Designing a minibinder against a DUF4406 domain-containing protein

The target is a DUF4406 domain-containing protein, with the sequence: MRLFVIGPVTGIEDNNRPAFEAAARELHEALGCAVEIPHDTVPPDATWDAAMRLSIRAMMACDAVAMLDGWQGSRGASLEYNLAWDVGLGAKPVGWWLMQPRQVTPPPPCT

The starting binder is: GAKSKDEKASELIEVFAKAAPDLIDEKEMKKIVKKAKGKSEKERDKIIDEAIKNLDKNKKNYLRSFKEEIDKVLD

Predicted complex (target, then binder):
């Protein structure tokens, strides 16, 4: 499984990369899946149009979407969320993904 | 132990409200869950349809996404 992280970028220091990277680490550690962030594909100086096209292309190569807190205040993230919904890409908050069980069954107690 | 239905619902409300507080708030989500408790799937669909009828697309989709998860807890 491969997750794509969406959330606020524009107007935030360092394009909010630290928040995206932190979420990606948490998701990877909790779920064991690959996690993609737009910053690894989109140049930091890209125009809004170019950034959106590259980000959408990267999102479409993934299996599902995880939203950072505050995503609803970002024009780009809102567009991506609605597109994900319209094409059947599962899109849930990062906190929801972190609640999902990794399929780990502890061994039964020794008696 | 397994978490209770009330504990699971509270966690879902907290997660969805924290992620998008300007889209919907925790009180609104709690009201929806309270109305939906003990209802059939058809009745829960009516409750969500009423709650979203005048909302923009983002808010509709987000509440539907929340309803999808809460239905798993209530049934």
């Amino acid at each position: 499984m491969r997750l794509f992280v969406i959330g606020p970028v524009t107007g935030i220091e360092d394009n909010n990369r630290p928040a995206f990277e932190a979420a990606a680490r948490e998701l990877h550690e909790a779920l064991g899946c690959a996690v993609e962030i737009p910053h690894d594909t989109v140049p930091p100086d890209a125009t809004w149009d170019a950034a959106m096209r590259l980000s959408i292309r990267a999102m479409m190569a993934c299996d599902a979407v995880a939203m950072l807190d505050g995503w609803q205040g970002s024009r780009g993230a809102s567009l991506e969320y609605n597109l994900a919904w319209d094409v059947g890409l599962g899109a849930k908050p990062v906190g929801w993904w972190l609640m999902q069980p990794r399929q780990v069954t502890p061994p039964p107690p020794c008696t | 132990g397994a978490k209770s239905k009330d504990e699971k619902a509270s966690e879902l409300i907290e997660v969805f409200a924290k992620a998008a507080p300007d889209l919907i708030d925790e009180k609104e989500m709690k009201k929806i869950v309270k109305k939906a408790k003990g209802k059939s799937e058809k009745e829960r669909d009516k409750i969500i349809d009423e709650a979203i009828k005048n909302l923009d697309k983002n808010k509709k989709n987000y509440l539907r996404s929340f309803k999808e998860e809460i239905d798993k807890v209530l049934d």

Every structure and every effect on binding described here is computed, not measured in a laboratory.

The first step mutates the binder with L23->E, K57->E, N61->H and Y62->M. Loop residue L23 rests on target W71 and Q72, while in helix 4, K57 pairs with target D86, N61 meets target Y81, N82 and W85, and Y62 covers target M67, W71 and P93. With these mutations, predicted binding stays about where it was, and the starting design remains the incumbent. H61 keeps the same partners and M62 still reaches target W71, but both glutamates make little contact.

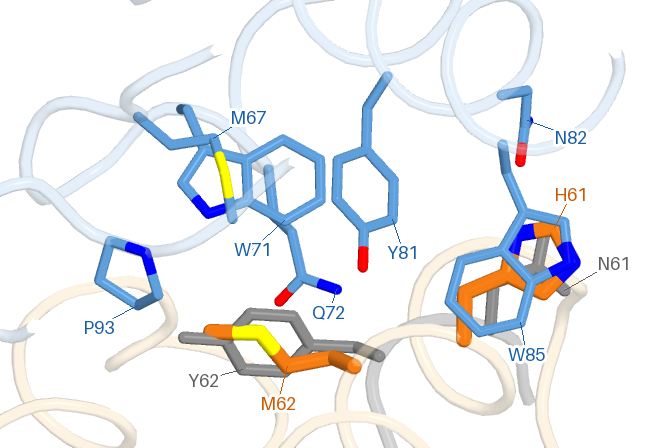
N61->H and Y62->M near target W71, Y81, N82 and W85, with old side chains gray, new ones orange and target residues blue. The close-ups each come from a single predicted structure, whose polar contacts are dashed; a bond that most other predictions lack is treated as absent in the text.

Next comes S65->N in helix 4, where serine touches target W85 and hydrogen-bonds to target K92. This binder is predicted to engage the target far more tightly, and becomes the incumbent. N65 keeps both partners and adds hydrogen bonds to target Y81 and the target A91 backbone. The longer amide probably reaches polar groups that serine cannot.

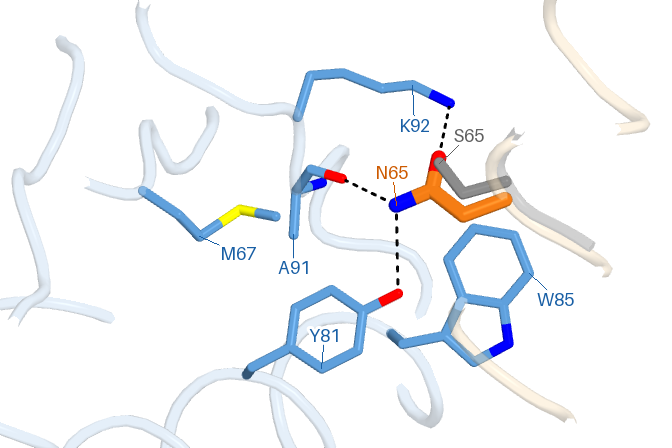
S65->N among target Y81, W85, A91 and K92.

The mutation E11->A shortens a helix 1 side chain lying against target M99. Predicted affinity worsens. Alanine hardly reaches the methionine, and binder R64 leaves target W85, suggesting that lost packing is the cost.

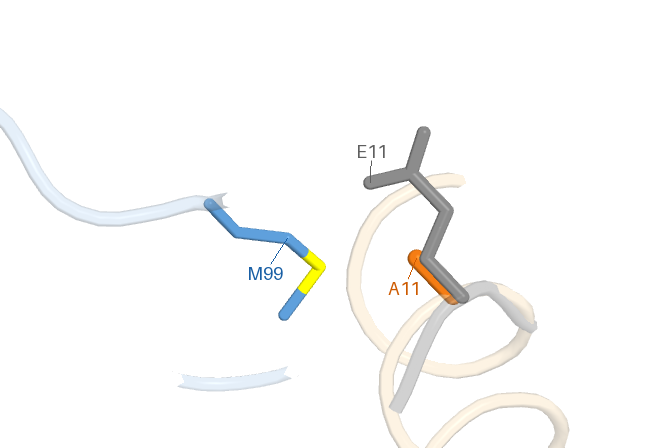
E11->A beside target M99.

L12->P changes a helix 1 residue that only grazes target W96 and M99. The variant is expected to be far less able to bind, and has no reliable placement on the target. Proline lacks a backbone amide hydrogen and probably disrupts the helix.

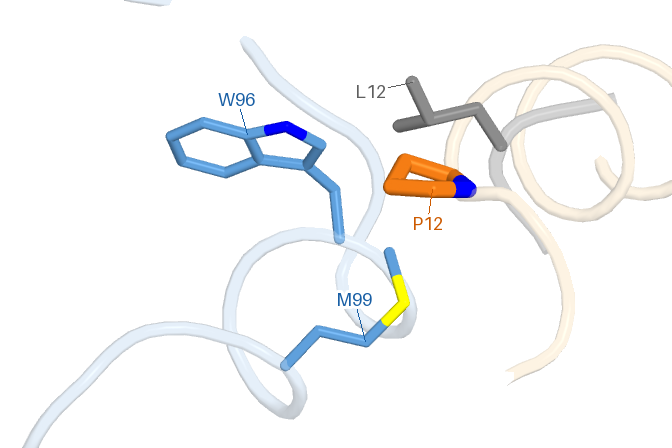
L12->P laid onto the earlier pose, near target W96 and M99.

N58->D, Y62->M, N65->G and E69->T together alter helix 4, whose original residues contact target W71, Y81, N82, K92 and W96, among others. The modelled complex is far looser than the incumbent's, with no dependable arrangement. Losing the N65 amide and the E69 salt bridge to target K92 is a plausible cause, though neither is isolated.

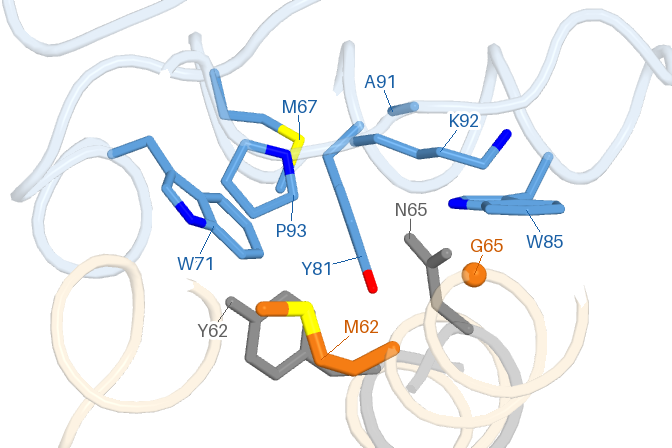
N65->G and Y62->M near target W71, Y81, W85 and K92.

L23->N replaces the loop leucine resting on target W71 and Q72. Here, predicted binding gets much worse. N23 makes no lasting contact, binder A20 loses its packing on the same pair, and binder A19 loses its backbone bond to target G70. Since glutamate is tolerated here in the first step's combination, a disturbed loop seems a better explanation than polarity alone.

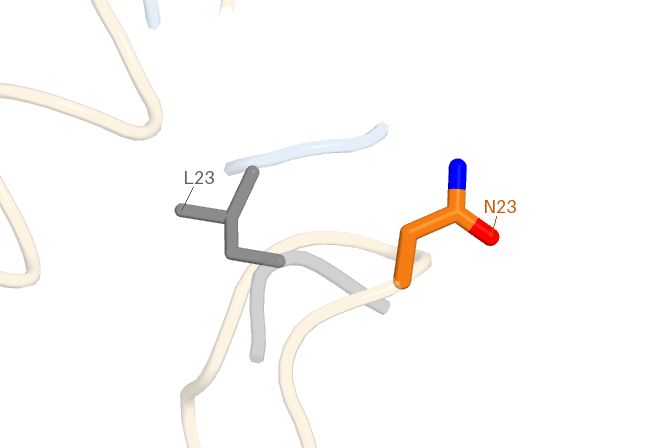
L23->N, with the old binder laid onto the new pose.

K57->L removes the lysine that forms a salt bridge with target D86. The binder bearing it is predicted to hold the target far less tightly than the incumbent does. Leucine merely brushes target N82. The first step also sacrifices this bridge without an overall penalty, so this position may simply prefer a polar side chain.

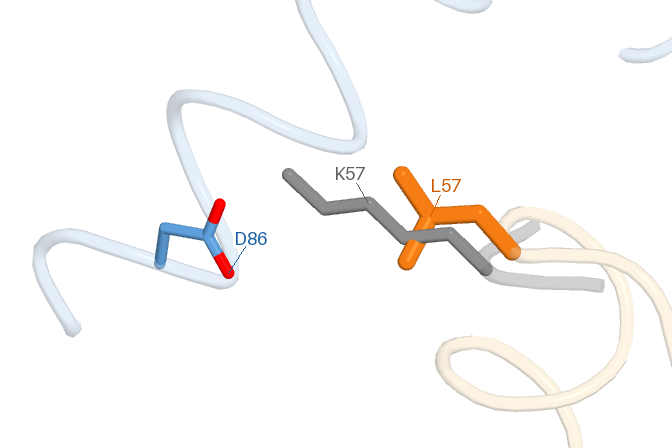
K57->L beside target D86.

The next step combines V15->R, A20->G, P21->K and N58->V. V15 sits against target P93, G95, W96 and M99, A20 and P21 lie by target Q72, and N58 bonds to target N82. Computed affinity falls sharply, and no clear binding mode emerges. Arginine may suit the nonpolar patch poorly, and the loop may become too flexible.

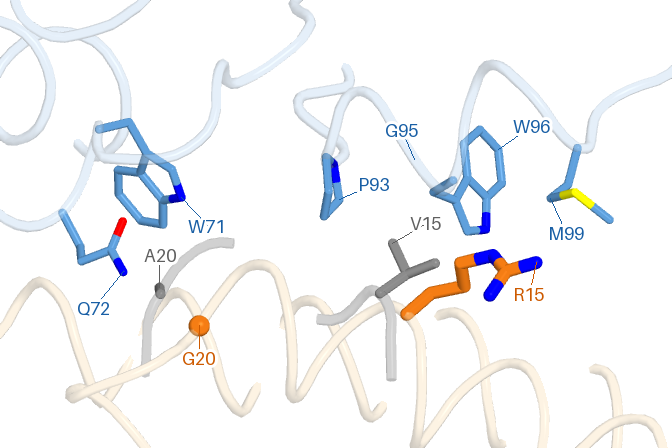
V15->R and A20->G near target W71, Q72, P93 and W96.

L12->I, V15->N, A19->S and P21->G alter helix 1 and its loop. L12 and P21 are peripheral, V15 occupies the nonpolar patch, and A19 meets target G70 and P93. The variant is predicted to be much less able to bind. N15 hydrogen-bonds to the target G95 backbone and S19 to target W71, but position 15 gives up target P93 and M99, and binder A20 loses its packing. The new bonds apparently fail to repay those losses.

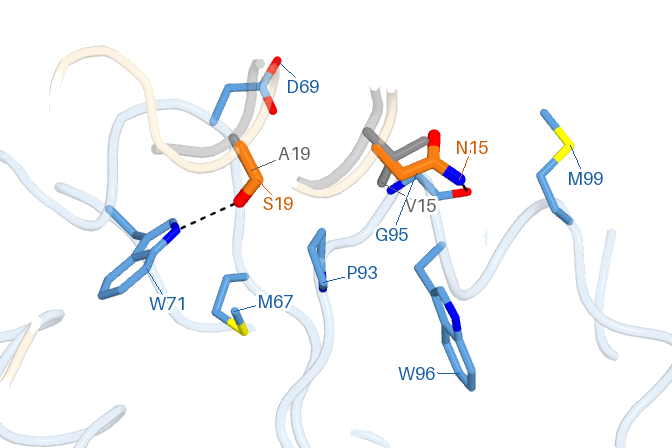
A19->S and V15->N near target W71, P93, G95 and W96.

F16->N, K18->M, K57->S and E68->M replace a ring lying on target P93 and the charged partners of target D69, D86 and K92. The modelled complex is far looser than the incumbent's. The binder shifts: N16 bonds to target K92, M18 moves to target M99, and V15 leaves target P93 and G95. The ring and salt bridges may jointly hold the binder in register.

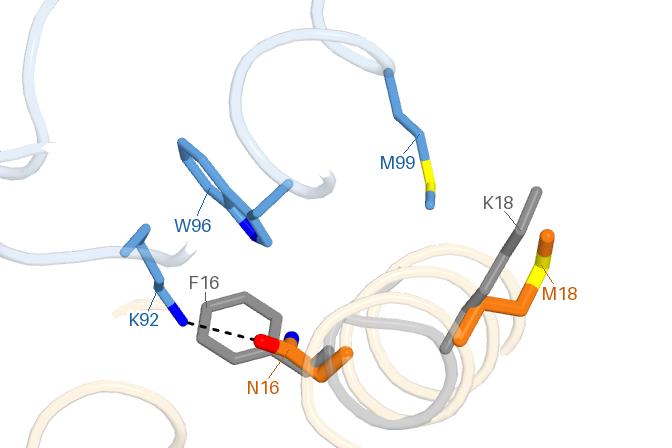
F16->N and K18->M near target K92, W96 and M99, with the old binder laid onto the new pose.

Another step brings V15->F, A19->N, N61->Y and E68->V. V15 and A19 share target P93, N61 meets target Y81, N82 and W85, and E68 pairs with target K92. For this set, predicted binding gets much worse, leaving the binder's position uncertain. The added aromatic rings may crowd the interface, but no single mutation can be blamed.

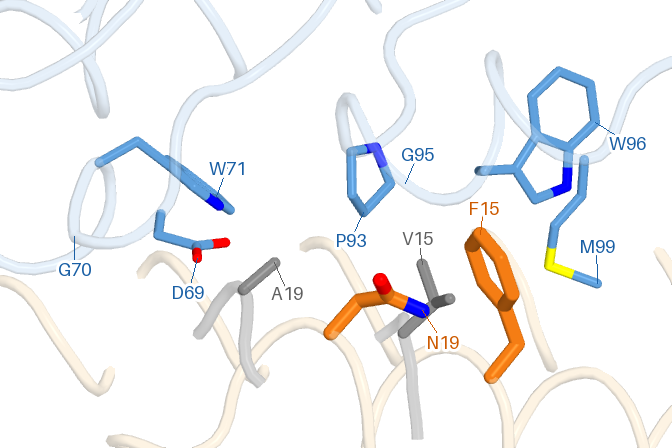
V15->F and A19->N near target G70, W71, P93 and W96.

E11->K reverses the charge of the residue lying against target M99. This binder is predicted to engage about as tightly as the incumbent, which is retained. Lysine preserves the methionine contact. Taken with the alanine result, this suggests that length matters more than charge here.

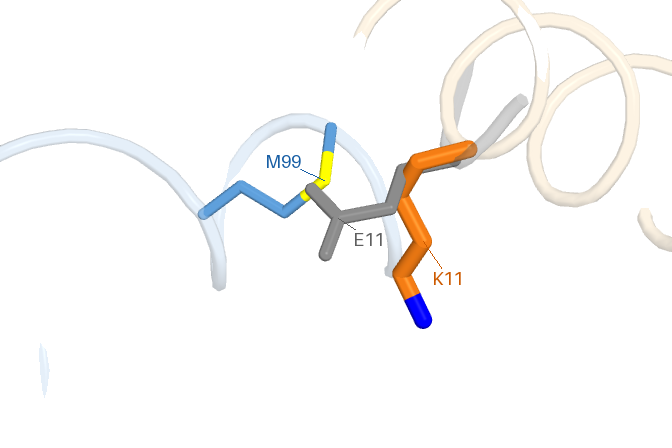
E11->K beside target M99.

V15->I, A19->N, M29->L and A36->L come next. V15 lies on the nonpolar patch, A19 meets target G70 and P93, and the other two, in helix 2, have no persistent target contact. Predicted affinity improves, and all four mutations join N65 in the new incumbent. I15 keeps valine's partners, while N19 keeps alanine's and adds hydrogen bonds to target D69, W71 and the M67 backbone. Those bonds and a fuller nonpolar fit may explain the gain, although helix 2 could also contribute.

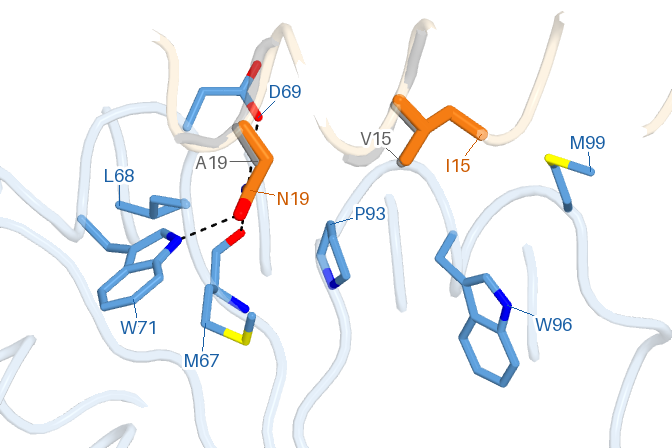
A19->N and V15->I near target M67, D69, W71, P93 and W96.

K67->Q changes a helix 4 residue with no regular partner on the target. The variant is expected to be far less able to bind. Glutamine also stays clear of the target, yet binder N19 loses its bonds to target M67, D69 and G70. Local contacts do not explain this distant effect.

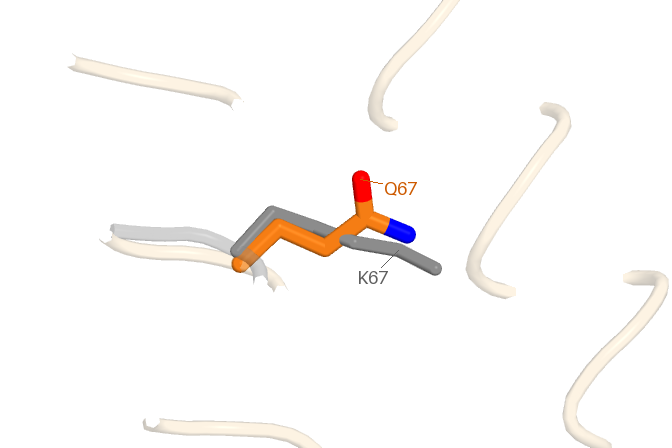
K67->Q on the binder.

I15->D, K18->R, Y62->M and E69->L change residues that touch, respectively, the target's nonpolar patch, its D69, its W71, and its K92 and W96. The complex is predicted to be far looser, with no trustworthy geometry. A carboxylate on the nonpolar patch and a missing salt bridge to target K92 are plausible costs.

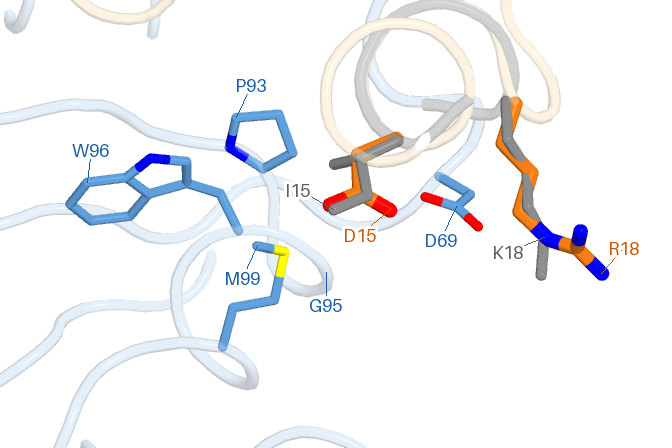
I15->D and K18->R laid onto the earlier pose, near target D69, P93 and W96.

N19->F, L23->M, N58->V and N65->D replace three residues contacting target W71, along with the amide bonded to target Y81, A91 and K92. With this combination, computed binding gets much worse, and the binder finds no convincing placement. Lost hydrogen bonds may be responsible, as none of the new side chains normally donates one as asparagine does.

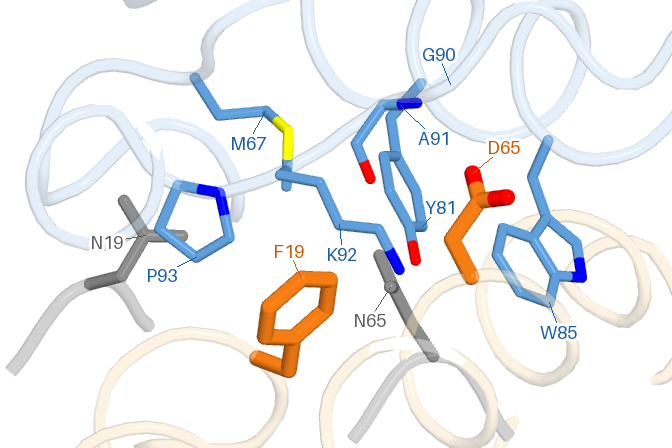
N19->F and N65->D laid onto the earlier pose, near target M67, Y81, A91 and K92.

A20->Q enlarges the loop residue nestled against target W71 and Q72. The binder bearing it is predicted to engage less tightly than the incumbent. Glutamine keeps both partners, but binder N58 loses contact with target W71, perhaps because the extra bulk alters the fit around that ring.

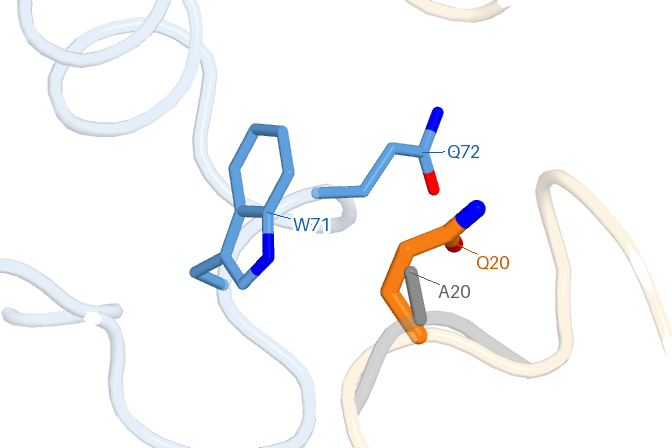
A20->Q beside target W71 and Q72.

L12->F, A20->V, L23->M and E69->R change a leucine skimming target W96, the loop pair on target W71 and Q72, and the glutamate bound to target K92 and W96. The variant is expected to be far less able to bind, and its orientation is unresolved. Arginine may repel target K92, and the larger side chains may add crowding.

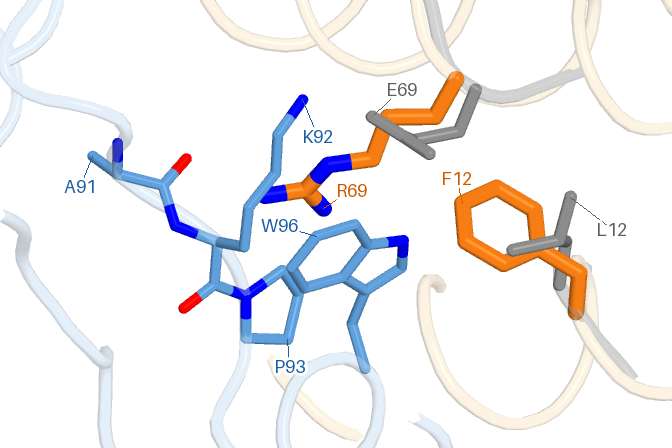
E69->R and L12->F laid onto the earlier pose, near target K92, P93 and W96.

The best design carries V15->I, A19->N, M29->L, A36->L and S65->N. Its interface is modelled with confidence, and it is predicted to bind far better than the starting design.

Its sequence is: GAKSKDEKASELIEIFAKNAPDLIDEKELKKIVKKLKGKSEKERDKIIDEAIKNLDKNKKNYLRNFKEEIDKVLD

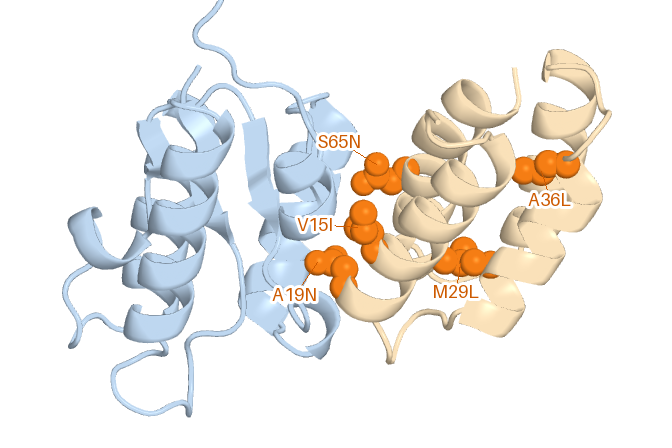
The final complex, with the target pale blue, the binder pale orange and side chains that differ from the start as orange spheres.

The predictions favor a binder that meets this target through helix 1, the following loop and helix 4. The clearest preference is for asparagine at position 65, bonding to target Y81, A91 and K92. With support only from combined mutations, they also favor a branched nonpolar residue at 15 against target P93 and W96, asparagine at 19 beside target D69 and W71, and glutamates at 68 and 69 facing target K92. Position 11 appears to want a long side chain and 57 a polar one such as lysine, while alanine at 20 and leucine at 23 suit target W71 and Q72.

The predictions disfavor proline at 12, glutamine at 20, asparagine at 23 and leucine at 57, as well as combinations that make position 15 polar or strip several salt bridges. They also favor keeping binder K67, even though it makes no lasting contact with the target.